# Editing a nanobody against a surface polysaccharide biosynthesis protein

The target is an M949_RS01915 family surface polysaccharide biosynthesis protein from Enterobacterales, possibly just one domain of it.

Target sequence: MILTNKIKLALFLVTLPVMSSFASSFTKEFVRIDGVHKVRIDIQEENLGDVKNSTITASEYVKNKKIWSLVDFVNKCPLDINMALIKGSFEVKKINDSLDTVLFAYTIGCVGGLDPVAVKYFAYENGIKHSLRGEERMITPDGVIDNNIRPLPDTNLKNNILLHKYMLKNWCKASTVVWSKHILIKH

The binder is a 121-residue nanobody, numbered sequentially rather than by an antibody scheme.

Starting sequence: QVQLVESGGGLVQAGGSLRLSCAASGYTLSIRGMGWFRQAPGKEREGVAAMPWRGGIALYADSVKGRFTISRDKGKNTVYLQMDSLKPEDTATYYCAAIEVLWGGQQEYHWGQGTQVTVSS

The site spans the target's C-terminal stretch, from N170 to H187, along with patches around K87, E136 and E45. Every structure and binding outcome here is computed, with nothing measured. Each mutant is built on the best design so far, called the current lead, and compared with it.

## S30A

In the binder's CDR1, S30 only grazes target A84. Does S30A improve affinity over the starting design?

Prediction: Yes, much better affinity. A30 lightly touches target M83 and A84, while neighboring binder L29 gains packing against target S54 and I81. Removing the hydroxyl may let the loop settle against this largely nonpolar patch. S30A becomes the current lead.

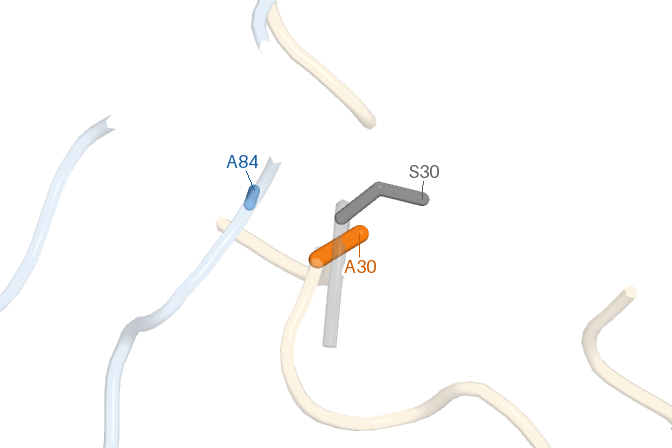
S30A beside target A84, with the old side chain gray, the new one orange and target residues blue. The close-ups each come from a single predicted structure, whose polar contacts are dashed; only those that persist from model to model count as bonds in the text.

## I57L/L59R

In CDR2, I57 contacts target L114, D142 and W179, and L59 rests against target W179, S180, I183 and L184. Does I57L/L59R retain, exceed or fall short of the lead's binding?

Prediction: It falls far short. R59 forms a salt bridge with target D142, but both positions lose W179. The charge pair probably cannot repay the lost packing, though the edits' effects cannot be separated.

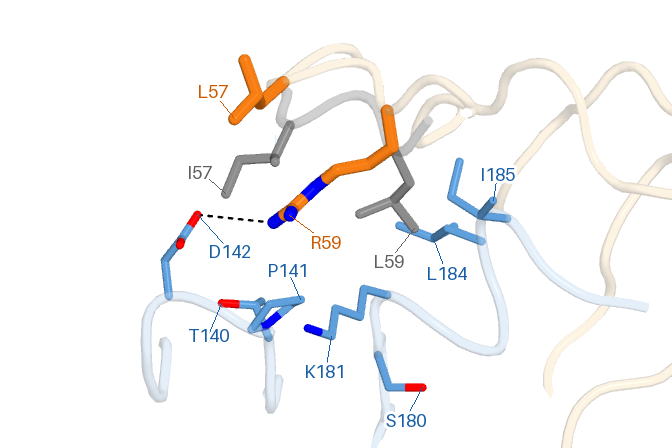
I57L/L59R near target T140, P141, D142 and L184.

## G33P

G33, in CDR1, sits at the edge of contact with target W179. True or false: G33P favors binding.

Prediction: False; it strongly disfavors binding. No reliable pose emerges. Proline's rigid ring may distort the backbone here.

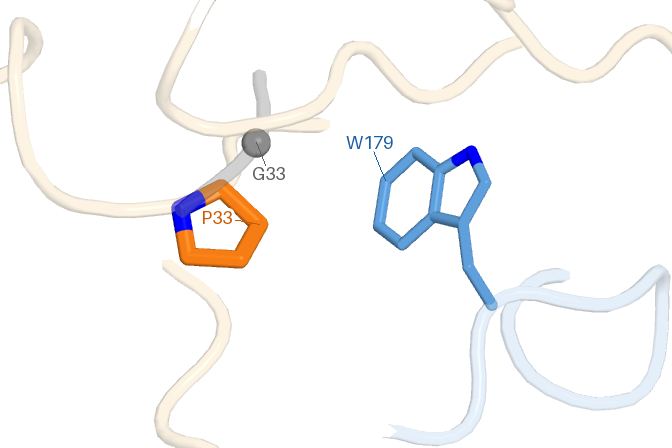
G33P beside target W179.

## Y27I/L59Y

Binder Y27 lies against target F22, S24, F26 and I43, while L59 covers the patch around target I183. Is Y27I/L59Y expected to bind more strongly?

Prediction: No, it appears to bind far more weakly. The complex cannot be modelled confidently. Either losing the ring at 27 or adding one at 59 could be responsible.

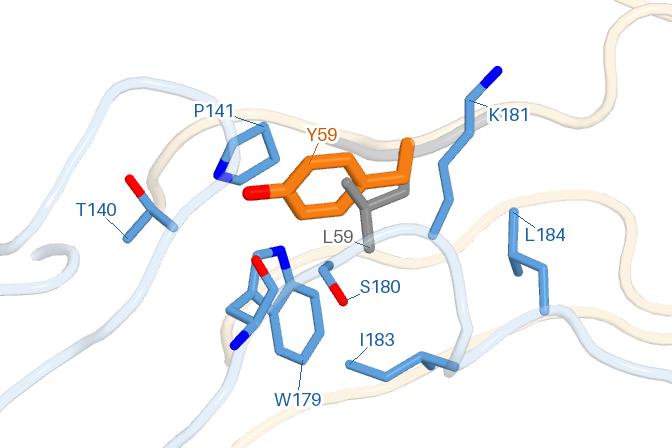
L59Y overlaid on the lead's pose, near target W179, I183 and L184.

## L59W

Here binder L59, with its contacts to target W179, S180, I183 and L184, changes alone. Is L59W a better binder than the lead?

Prediction: No, it's a much poorer binder. W59 touches target K181 and L184 but leaves W179 and I183, and binder G47 loses its backbone hydrogen bond to L184. The spot seems sized for leucine, which would also fit the arginine and tyrosine results.

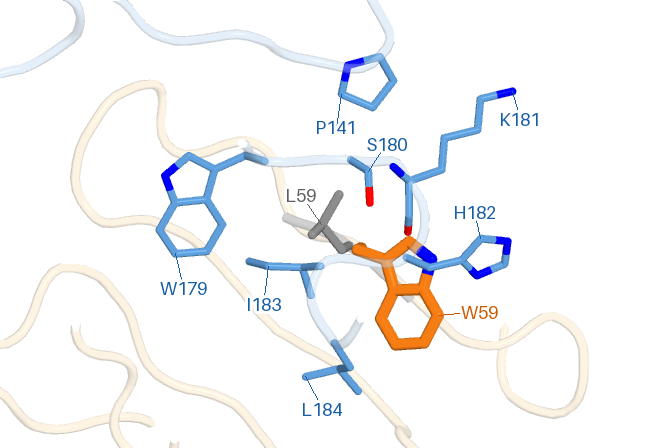
L59W near target W179, K181, I183 and L184.

## L29K/Y109L

Binder L29 nestles among target E45, S54, I81 and M83. In CDR3, Y109 hydrogen-bonds to the backbone of target I183 and leans on H187. Does L29K/Y109L raise affinity?

Prediction: No, much poorer affinity. There is no dependable pose to inspect. Putting a charge near target I81 and M83 could be costly, as could removing the tyrosine's hydroxyl.

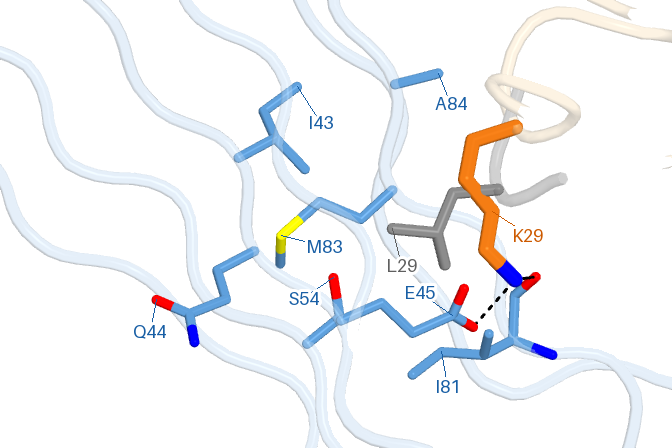
L29K near target E45, S54, I81 and M83.

## G104F

G104, in CDR3, makes a backbone-to-backbone hydrogen bond with target K173. Does G104F match, beat or trail the lead?

Prediction: It trails by a wide margin. F104 packs against target K173 without that bond, and distant CDR1 contacts drop away. A bulky ring this close to the target's helix may shift the whole binder.

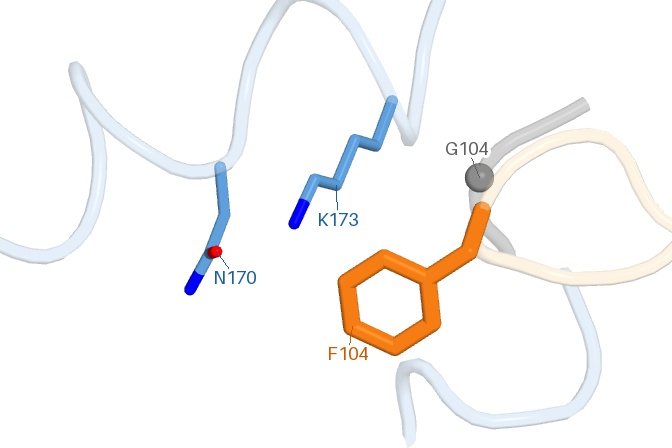
G104F near target N170 and K173.

## G33D

Binder G33 makes only glancing contact with target W179. True or false: G33D helps binding.

Prediction: False; it hurts binding badly. The mutant yields no trustworthy pose. Aspartate would probably have to shed water beside the tryptophan, with little in return.

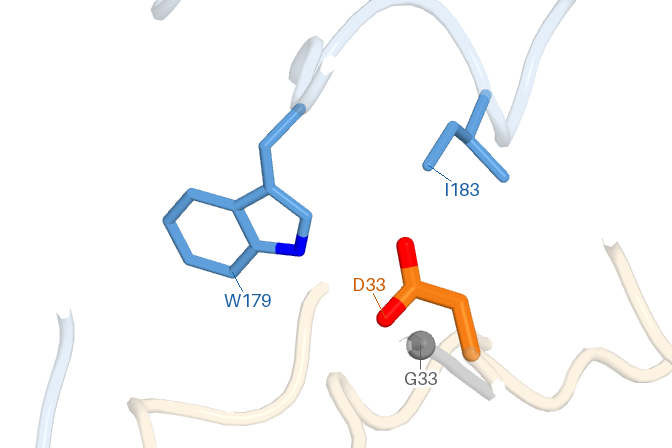
G33D near target W179 and I183.

## W53N/H110Y

Binder W53 rests on target D80, and H110 just brushes target K87. Should W53N/H110Y bind more tightly?

Prediction: No, it looks far weaker. N53 scarcely reaches target D80, and Y110 remains peripheral to K87. Losing the tryptophan's broad surface is a plausible cause, but neither edit is tested alone.

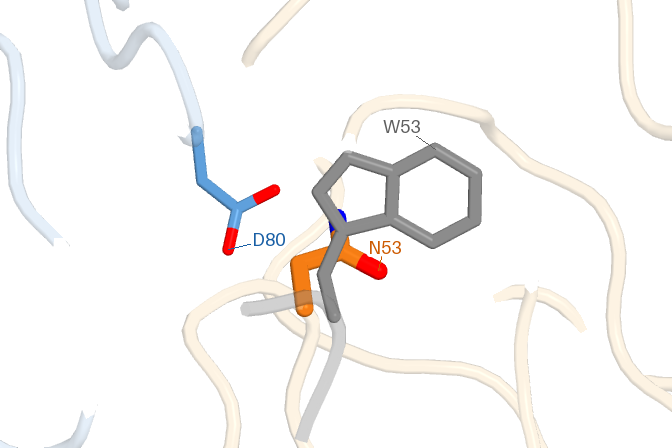
W53N beside target D80.

## G104W

Binder G104 meets target K173 through its backbone. Does G104W make a better binder?

Prediction: No, a much poorer one. W104 keeps the hydrogen bond and packs against target K173, yet the same CDR1 contacts disappear as with phenylalanine. Bulk therefore seems a better explanation for both results than the bond does.

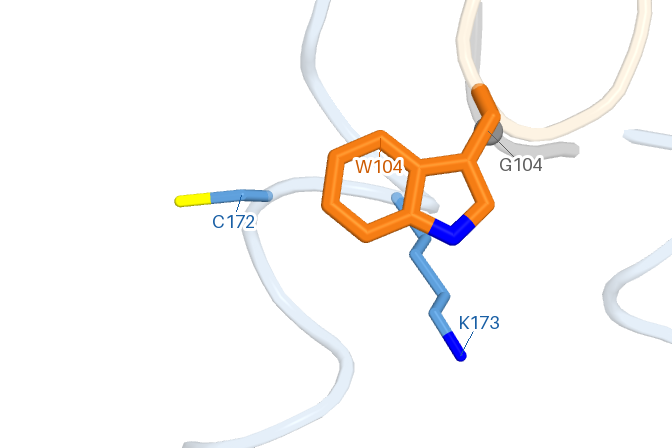
G104W near target C172 and K173.

## A30L

Binder A30 lightly touches target M83 and A84. Does A30L give better affinity?

Prediction: No, far poorer affinity. L30 only skims target A84, L85 and K87, while binder L29 loses the S54 and I81 packing it gained with alanine. Position 30 apparently needs to be small as well as nonpolar.

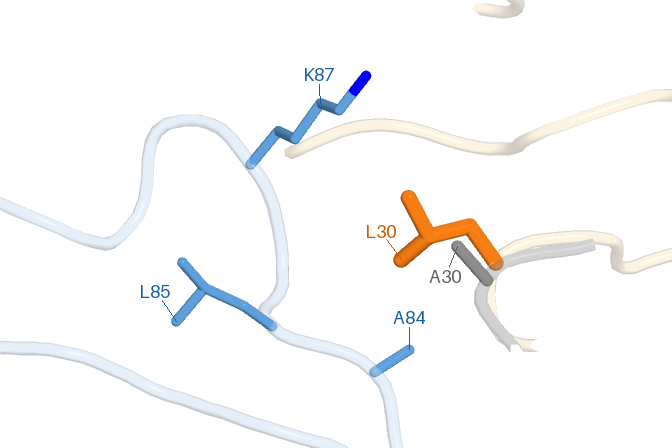
A30L near target A84, L85 and K87.

## I31N

I31, in CDR1, has slight contact with target N82. Does I31N retain, exceed or fall short of the lead's binding?

Prediction: It falls well short. N31 hydrogen-bonds to target N82 and T107, but binder Y27 comes away from target F22, S24 and F26. The new bonds may come at the price of displacing the loop.

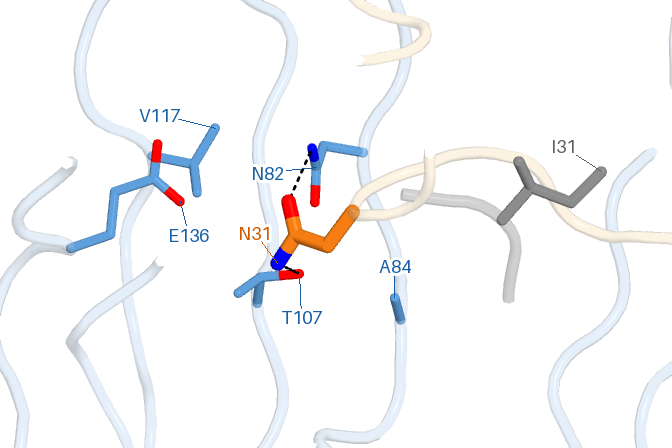
I31N near target N82 and T107, with the old binder laid onto the new pose.

## G33A/P52V

Binder G33 barely reaches target W179, while P52 in CDR2 contacts both W179 and L114. True or false: G33A/P52V favors binding.

Prediction: True. A33 and V52 both pack against target W179, binder R32 joins them, and binder A50 reaches target I183. A methyl at 33 may fill space without proline's constraint or aspartate's charge, though neither edit can claim the gain alone. The current lead is now S30A/G33A/P52V.

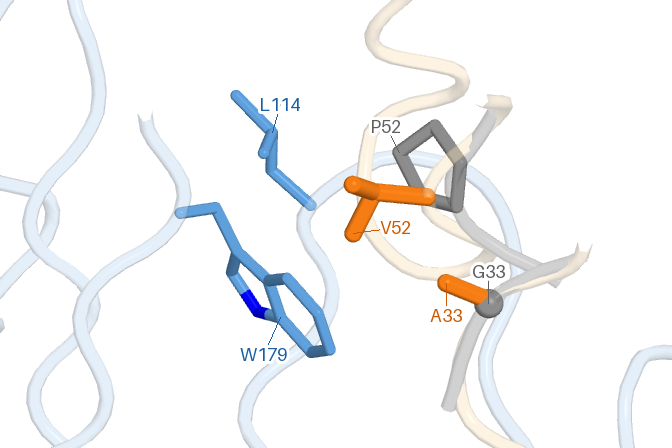
G33A/P52V near target L114 and W179.

## Q107F

Q107, in CDR3, hydrogen-bonds to target H182 and the V178 backbone, and touches W179 and I183. Is Q107F expected to bind more strongly?

Prediction: Yes, it appears to bind more strongly. F107 gives up those bonds and lies against target V177, W179 and I183. Covering this hydrophobic surface seems worth more than the polar contacts. Q107F joins the current lead.

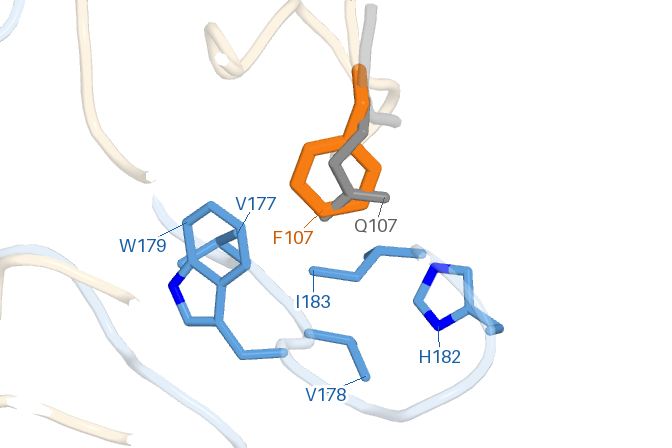
Q107F near target V177, W179, H182 and I183.

## I99R

I99, in CDR3, sits against target W179. Is I99R a better binder than the lead?

Prediction: No, it's far poorer. No convincing pose is found. Arginine can stack on tryptophan, but its length and charge probably do not suit this crowded, nonpolar spot.

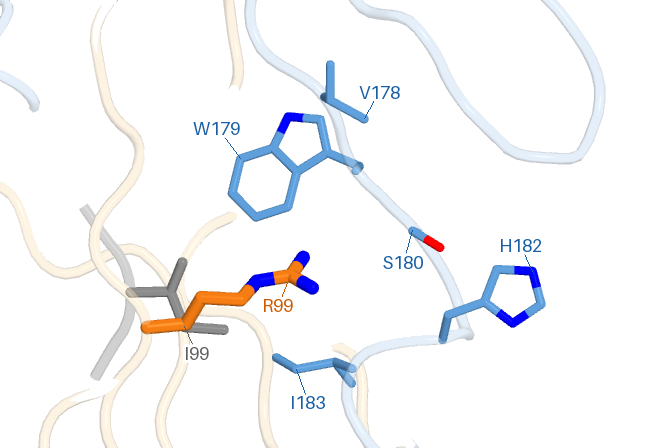
I99R near target V178, W179 and I183.

## V52D

Binder V52 also packs against target W179. Does V52D improve affinity?

Prediction: No, poorer affinity. D52 still touches target W179, but binder R54 loses target P116 and some CDR1 contacts lapse. A carboxylate likely suits the ring less well than nonpolar valine or proline.

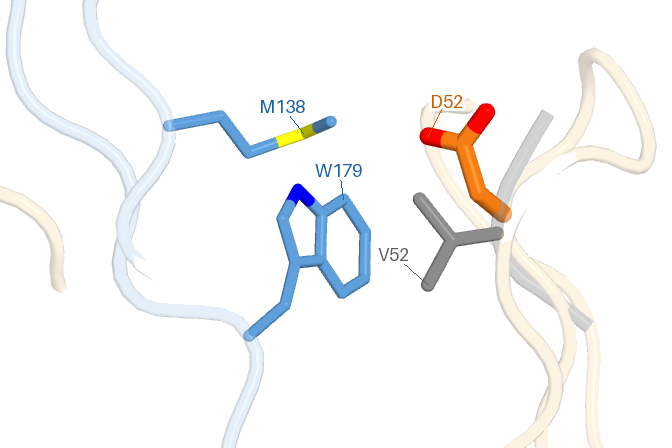
V52D near target M138 and W179.

## What this target wants

The best design overall is S30A/G33A/P52V/Q107F, with a confidently modelled interface and much stronger predicted binding than the start.

Final sequence: QVQLVESGGGLVQAGGSLRLSCAASGYTLAIRAMGWFRQAPGKEREGVAAMVWRGGIALYADSVKGRFTISRDKGKNTVYLQMDSLKPEDTATYYCAAIEVLWGGQFEYHWGQGTQVTVSS

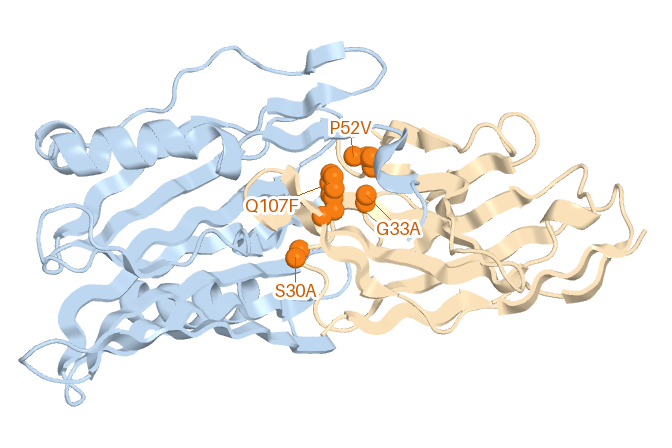
The final complex, with the target pale blue, the binder pale orange and side chains that differ from the start as orange spheres.

The predictions favor nonpolar packing around target W179 and its neighbors V177 and I183. On the binder, that means alanine at 33, valine at 52, isoleucine at 99 and phenylalanine at 107, with leucine at 59 beside target I183. They also favor a small alanine at 30 and glycine at 104, and support keeping isoleucine at 31.

Binder Y27, L29, W53 and Y109 look worth preserving, although each changes only alongside another edit. Binder W103, which packs between the target's K87 loop and K173 helix, is never varied. Neither are the salt bridges from binder R32 and R54 to target E136, or from binder E100 and E108 to target K87, so their importance rests on the modelled structure alone.

The predictions disfavor charge at binder positions 33, 52 and 99, proline at 33, and extra bulk at 30, 59 and 104. They also suggest that a new hydrogen bond or salt bridge is a poor trade here when existing packing is lost.